Researcher: The target is small ribosomal subunit protein bS6 from Chloroflexota: MLIQPAPRIRPYELMVVLDPDLSPEQLDQTIERIKGVITSNGGQIQEVIPWGRRRFCYPIRKKMEGHYVLMRAEMPAPATASLERTLRITEEVLRHLLVRLDED

The starting nanobody, numbered sequentially along its chain, is: EVQLVESGGGLVQPGGSLRLSCAASGFDFIWYRMSWVRQAPGKGLEWIGRIYLGGSAIYNPSLKSLVTISRDNSKNTLYLQMNSLRAEDTATYYCARVSSIDDGMDYWGQGTTVTVSS

Folding the sequences together gives this model.
Amino acid sequence: MLIQPAPRIRPYELMVVLDPDLSPEQLDQTIERIKGVITSNGGQIQEVIPWGRRRFCYPIRKKMEGHYVLMRAEMPAPATASLERTLRITEEVLRHLLVRLDED
Amino acid sequence: EVQLVESGGGLVQPGGSLRLSCAASGFDFIWYRMSWVRQAPGKGLEWIGRIYLGGSAIYNPSLKSLVTISRDNSKNTLYLQMNSLRAEDTATYYCARVSSIDDGMDYWGQGTTVTVSS
Repeated sequence: MLIQPAPRIRPYELMVVLDPDLSPEQLDQTIERIKGVITSNGGQIQEVIPWGRRRFCYPIRKKMEGHYVLMRAEMPAPATASLERTLRITEEVLRHLLVRLDED
Repeated sequence: EVQLVESGGGLVQPGGSLRLSCAASGFDFIWYRMSWVRQAPGKGLEWIGRIYLGGSAIYNPSLKSLVTISRDNSKNTLYLQMNSLRAEDTATYYCARVSSIDDGMDYWGQGTTVTVSS
């Protein structure tokens, strides 16, 4: 029988760019859904920092701007795969970037 | 296209302070981690630190008490605050963009020179 140690909890920053055409309600619902993916996979949200609308250098799915939201979270490494997969199939999310805060 | 332009270097007396700036253009600045690196005359490159998207930073342990890295994402500008400068801090200071694929630095500025001398 193999006993695996518990996954390490690590700090991450998640930047998401959301569809600029979302209503305020849809924007909030999308943010809450993303937070739910993190928490349901053993993570904890530390901060949600809306950065506001920002124009792109190039169109993304025919949009020229989007809502930038930075999230700081702590999560076990396996949760990151679930989060990444969910973000890739979420239509409201134009772009995402997940970065682990390393000390090297 | 991608441009990083450092400024703020010059002559400063020992014990002084200096803030360097790095103006970024040609890419979506907030999407990238950024780094400061320096090179003293006749020496190799010395990593100073790296700043993450939201402003958290990690530092070379030997420099941690002397420097602070910050960024203003609304101005596409990276900063390096240096305090209690010594002659050994004389160097060319570079900002660099950290690759989104790995921890390598894929674009560098031309550098700004800091000379600490009485």

Modeller: All structures and binding effects here are computed predictions, so experiments might show something different.

Researcher: The first round is R33V in CDR1, where the binder's Arg33 rests against target Val99. Briefly, what does it do to binding?

Modeller: It improves predicted binding and becomes the current lead. Val33 only grazes Val99, and a like-charge approach between binder Asp103 and target Asp102 disappears. That relief may help, though the contacts offer no clear explanation.

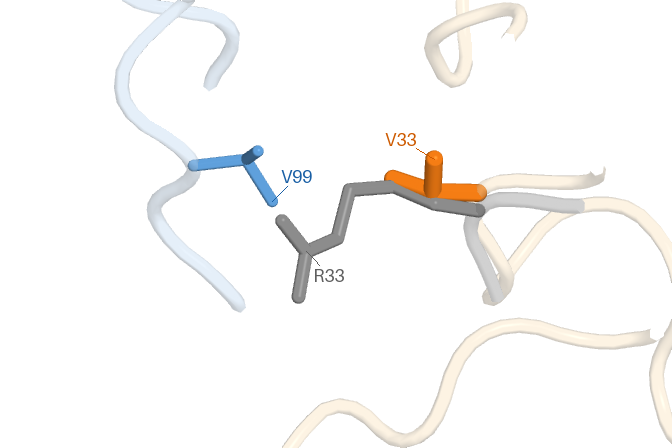
R33V beside target Val99, with the old side chain gray, the new one orange and the target blue. The close-ups each come from a single predicted structure, whose polar contacts are dashed; the text counts only contacts that most of the models share.

Researcher: Binder Asp28 hydrogen-bonds to target Tyr68 and salt-bridges Arg95, while binder Trp31 covers target Met15, Val17, Tyr68, Arg95, His96 and Leu97. If built, would D28V with W31Q beat the current lead?

Modeller: Probably not; it would fall far short, with no reliable binding pose predicted. Losing both a charge pair and a broad hydrophobic contact is the likely cause.

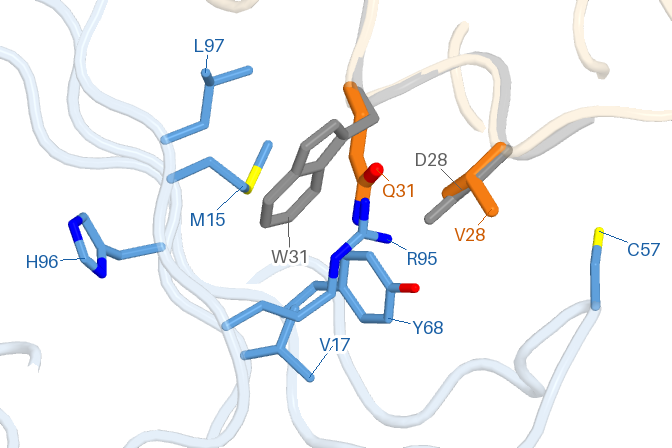
D28V and W31Q laid onto the earlier pose, near target Met15, Tyr68 and Arg95.

Researcher: At those same positions, is binding gained or reduced with D28W and W31V?

Modeller: Greatly reduced, in the prediction. No convincing complex forms, perhaps because tryptophan cannot replace the salt bridge and valine covers little of the strand surface.

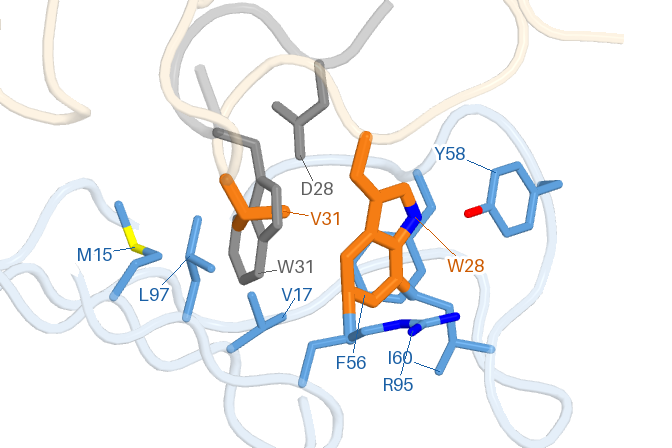
D28W and W31V with target Met15, Phe56, Tyr58 and Arg95.

Researcher: Does replacing that pair through D28I and W31D reduce binding?

Modeller: Yes, predicted binding drops steeply, and the placement is uncertain. Asp31 would put a charge on a largely hydrophobic patch, while Ile28 offers target Arg95 no partner.

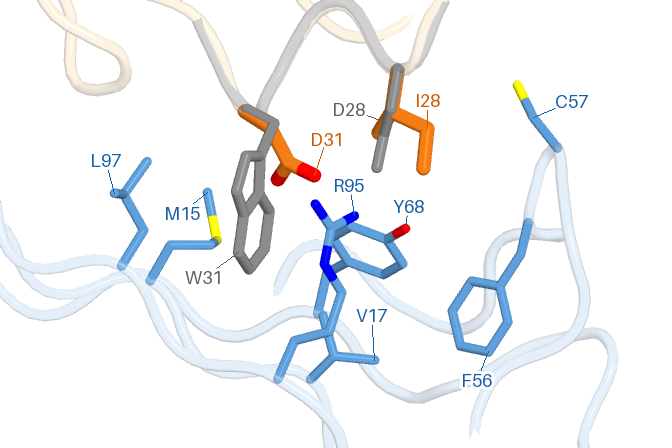
D28I and W31D overlaid on the earlier pose, by target Val17, Arg95 and Leu97.

Researcher: Binder Phe27 brushes target Cys57, and Arg50 in CDR2 salt-bridges target Asp102. What's the binding outcome of F27L with R50P?

Modeller: A large predicted reduction, without a dependable pose. Proline removes the charge and may distort the nanobody's strand, though its effect cannot be separated from Leu27's.

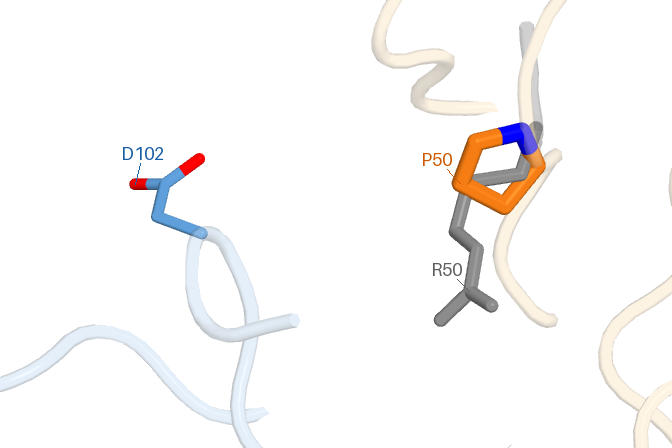
R50P with target Asp102.

Researcher: Binder Ile30 lies against target Arg54 and Tyr68, and binder Ser56 skims target Glu13, Arg72 and Leu101. What do I30L and S56Y do to binding?

Modeller: They improve it in the model, and both join the current lead. Leu30 additionally reaches target Met15 and Trp51, and Tyr56 settles against Leu101. Binder Leu53 also meets Met15, and binder Tyr59's backbone bonds to target Asp104. Fuller hydrophobic coverage probably helps, through either replacement or both.

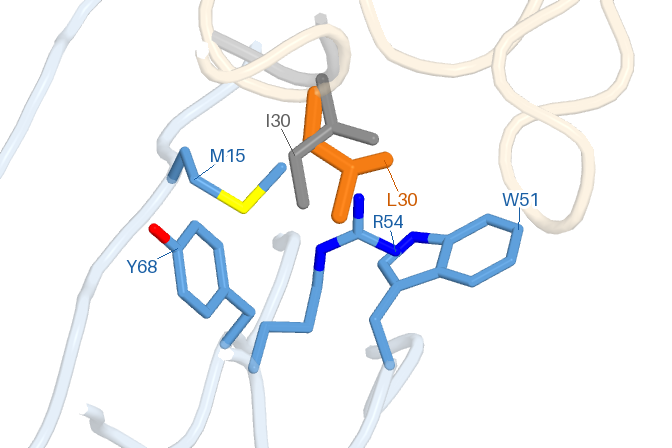
I30L among target Met15, Trp51, Arg54 and Tyr68.

Researcher: In CDR2, Tyr52 contacts target Val99 and Leu101 and hydrogen-bonds to Asp102's backbone and side chain; binder Ile58 touches target Asp104. Would a Y52I, I58N variant beat the current lead?

Modeller: Probably not; it is predicted to fall short. Ile52 keeps the packing but loses the hydrogen bonds. Asn58 bonds to Asp104 and Leu101's backbone, but bonds to target Tyr68 and Glu13 vanish elsewhere. The losses apparently outweigh the gains.

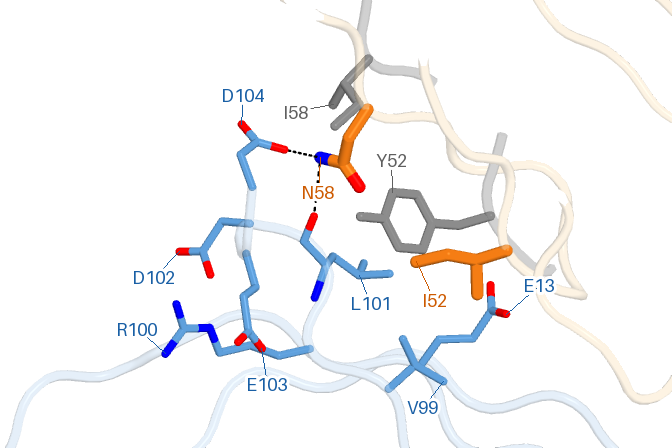
Y52I and I58N along target Val99 through Asp104.

Researcher: Binder Trp31 still spans its patch, and Val33 just reaches target Val99. Is binding gained or reduced with W31L and V33R?

Modeller: Reduced, as computed. Arg33 leans on Val99 again, while Leu31 keeps target Met15, Val17 and Arg95 but loses Tyr68, His96 and Leu97. Thinner coverage and undoing the first round could both contribute.

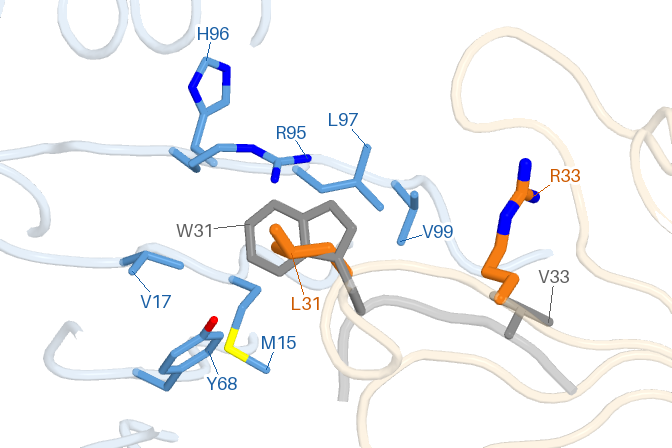
W31L and V33R with target Met15, Tyr68, Arg95 and Val99.

Researcher: Binder Leu30 touches target Met15, Trp51, Arg54 and Tyr68, while binder Tyr52 holds the target's tail. Do L30I and Y52R reduce binding?

Modeller: Yes, sharply in the prediction, leaving no trustworthy pose. Ile30 allows a complex in earlier designs, so suspicion falls on exchanging tyrosine's ring for a flexible cation, though that replacement is not isolated.

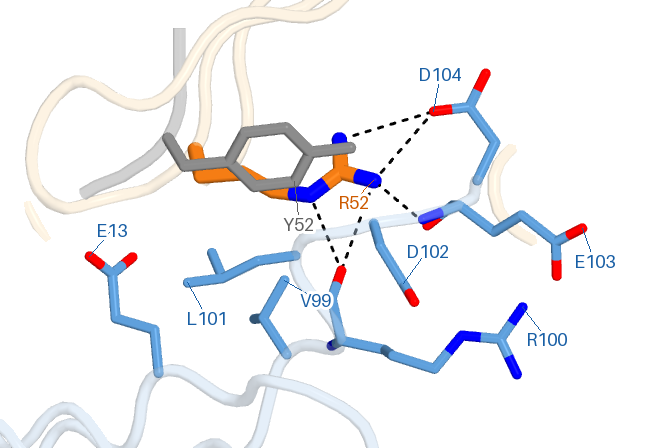
Y52R near target Val99, Leu101 and Asp102.

Researcher: Leu53 in CDR2 nestles against target Met15 and Leu70, its backbone bonded to Glu13. What's the binding outcome of L53H?

Modeller: A large modelled reduction. His53 adds a hydrogen bond to Glu13 but shifts onto target Leu97 and Val99, and binder Tyr52, Ile58 and Tyr59 lose contacts with the tail. The polar ring seems to unseat the loop.

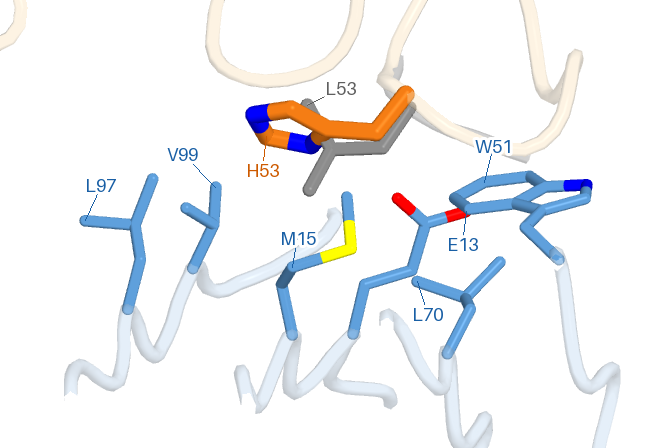
L53H among target Glu13, Met15, Leu70, Leu97 and Val99.

Researcher: Binder Asp28 engages target Tyr68 and Arg95, and Leu53 sits as before. How about D28I with L53F?

Modeller: They severely impair predicted binding, and no clear arrangement emerges. Isoleucine cannot form the salt bridge, and phenylalanine may be too bulky for leucine's place.

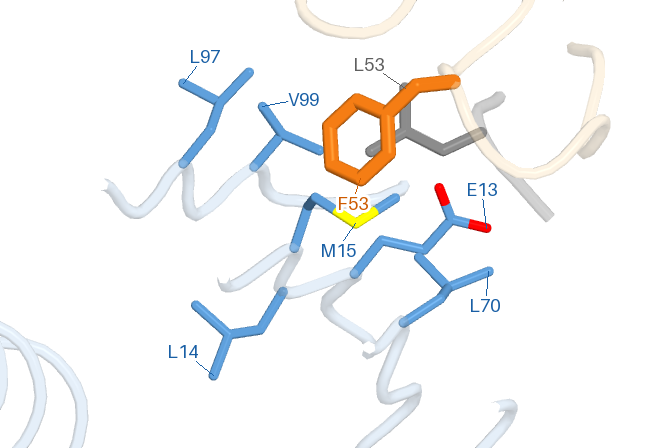
L53F with target Glu13, Met15 and Leu70.

Researcher: Binder Gly54 makes backbone hydrogen bonds to target Glu13 and Arg72. Would G54K, if built, beat the current lead?

Modeller: Probably not; it is expected to fall far short, with no settled pose. This turn may need glycine's backbone freedom or lack room for a side chain, especially a positive one near Arg72.

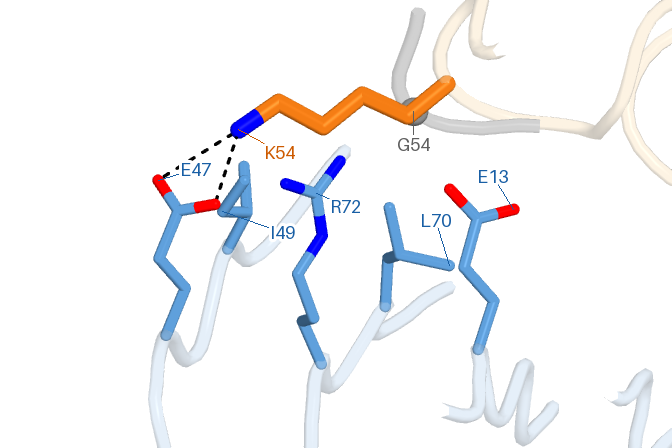
G54K near target Glu13, Leu70 and Arg72.

Researcher: Is binding gained or reduced with L30W and G54Q, replacing that glycine and the leucine beside target Trp51?

Modeller: Heavily reduced, by prediction. The nanobody finds no reliable position, plausibly because larger side chains crowd both loops.

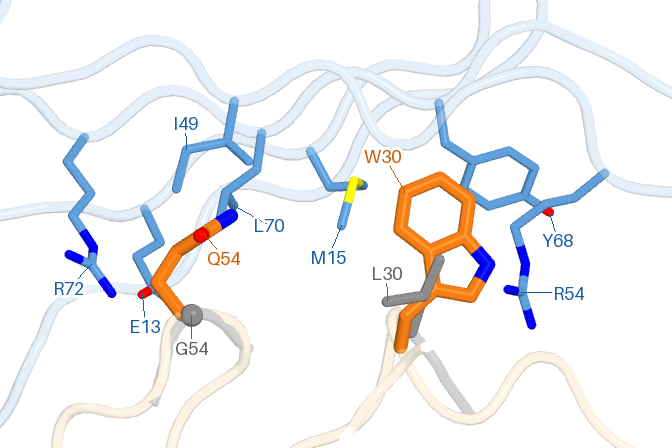
L30W and G54Q laid onto the earlier pose, with target Glu13, Arg54, Tyr68 and Arg72.

Researcher: Binder Asp28 and Leu30 both contact target Tyr68. Do D28Y and L30N reduce binding?

Modeller: Yes, computed binding is far weaker and the docking doubtful. Giving up an acid and a hydrophobic side chain together probably undermines CDR1's grip.

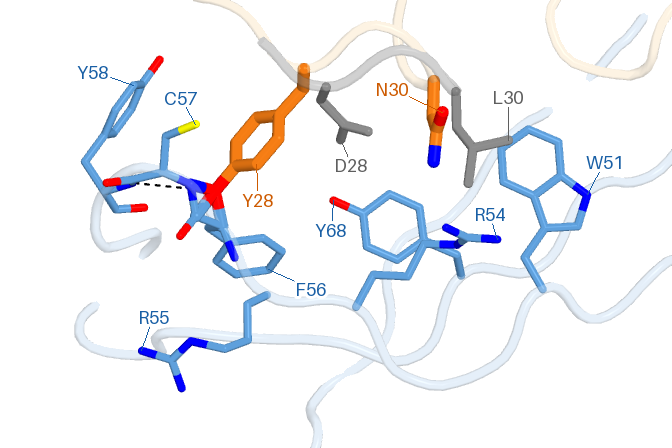
D28Y and L30N with target Trp51, Arg54, Phe56 and Tyr68.

Researcher: Binder Trp31 covers the target's strands, and Tyr52 grips its tail. What's the outcome of W31A with Y52D?

Modeller: A large reduction in predicted binding, with no credible pose. Both aromatic surfaces go, and Asp52 may be repelled by the acidic tail.

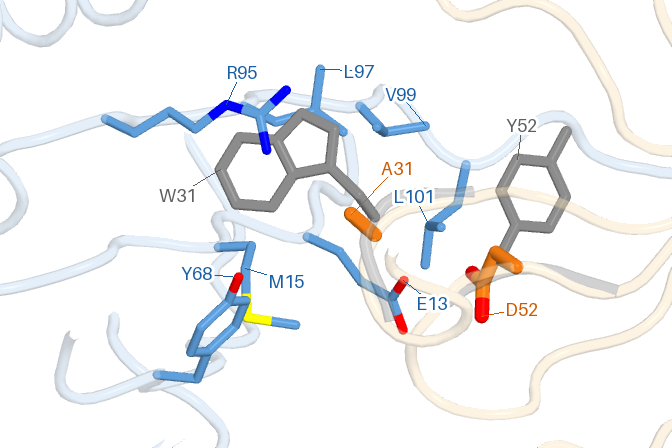
W31A and Y52D overlaid on the earlier pose, near target Met15, Leu97, Val99 and Leu101.

Researcher: Binder Gly55 only skirts target Glu13 and Arg72, and Trp31 occupies the same patch. What do W31M and G55D do to binding?

Modeller: They improve predicted binding, and both enter the current lead. Met31 keeps tryptophan's partners except target Leu97. Asp55 salt-bridges Arg72, which loses its bond to binder Gly54. Flexible hydrophobic packing plus a new charge pair may explain the gain, but neither is tested alone.

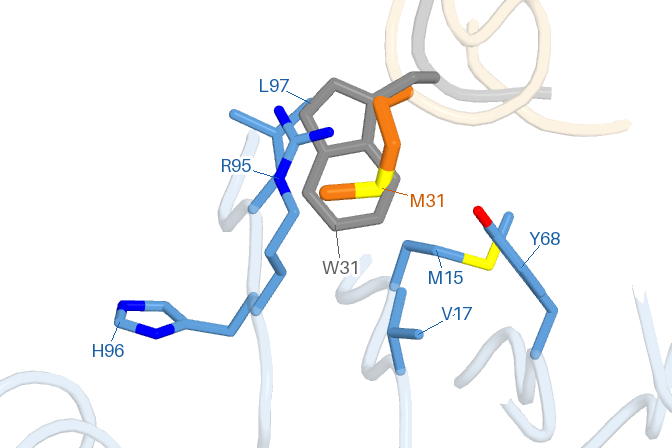
W31M against target Met15, Val17, Tyr68, Arg95, His96 and Leu97.

Researcher: Binder Gly26 grazes target Cys57, and binder Leu30 now contacts target Trp51, Arg54 and Tyr68. Would G26L with L30K beat the current lead?

Modeller: Probably not; predicted binding falls far short, and the pose is unresolved. Lysine would bring positive charge beside Arg54, and Leu26 might strain the loop.

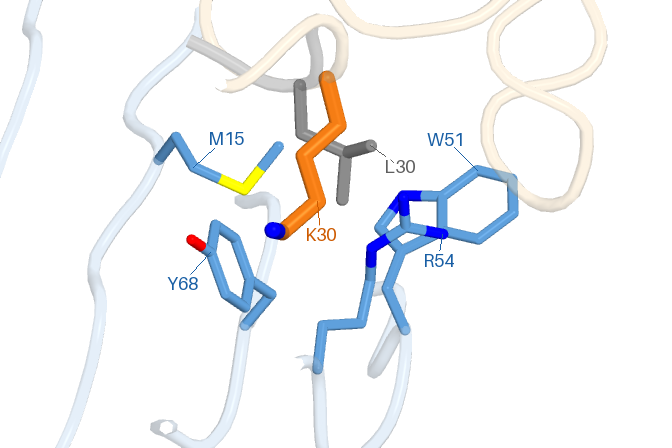
L30K laid onto the earlier pose, among target Met15, Trp51, Arg54 and Tyr68.

Researcher: Binder Asp28 and Asp55 pair with target Arg95 and Arg72, respectively. Is binding gained or reduced with D28W and D55W?

Modeller: Greatly reduced, as modelled. Trp28 lies against target Phe56, Cys57, Tyr58, Ile60 and Arg95, while Trp55 scarcely reaches target Glu13 and Glu47. The added packing apparently cannot repay the lost salt bridges.

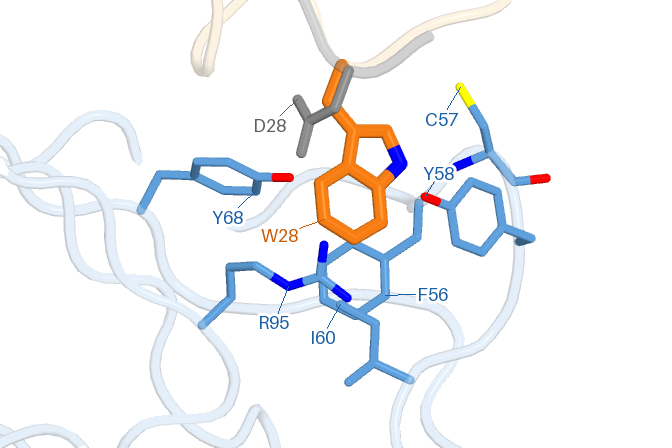
D28W with target Phe56, Cys57, Tyr58, Ile60 and Arg95.

Researcher: Which design is best overall?

Modeller: The one carrying R33V, I30L, S56Y, W31M and G55D. It has a confidently modelled interface and is predicted to bind far better than the start: EVQLVESGGGLVQPGGSLRLSCAASGFDFLMYVMSWVRQAPGKGLEWIGRIYLGDYAIYNPSLKSLVTISRDNSKNTLYLQMNSLRAEDTATYYCARVSSIDDGMDYWGQGTTVTVSS

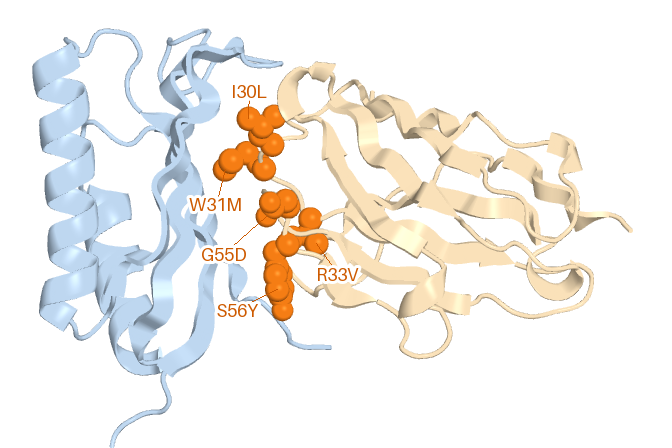
The final complex, with the target pale blue, the binder pale orange and the replaced side chains as orange spheres.

Researcher: What does this target want from a binder?

Modeller: The predictions favor hydrophobic coverage of its strands by CDR1 and CDR2, flanked by acids facing its arginines. On the binder, that means Leu30, Met31 and Leu53 in the middle, with Asp28 and Asp55 meeting target Arg95 and Arg72. Binder Tyr52 and Tyr56 supply rings and hydrogen bonds for the tail at target Leu101 and Asp102.

The single replacements give the clearest advice: valine over arginine at binder position 33, leucine over histidine at 53, and glycine over lysine at 54. The paired replacements, less cleanly, argue against removing the acid at 28, polar or very bulky residues at 30, small or polar ones at 31, proline at 50, and losing tyrosine at 52.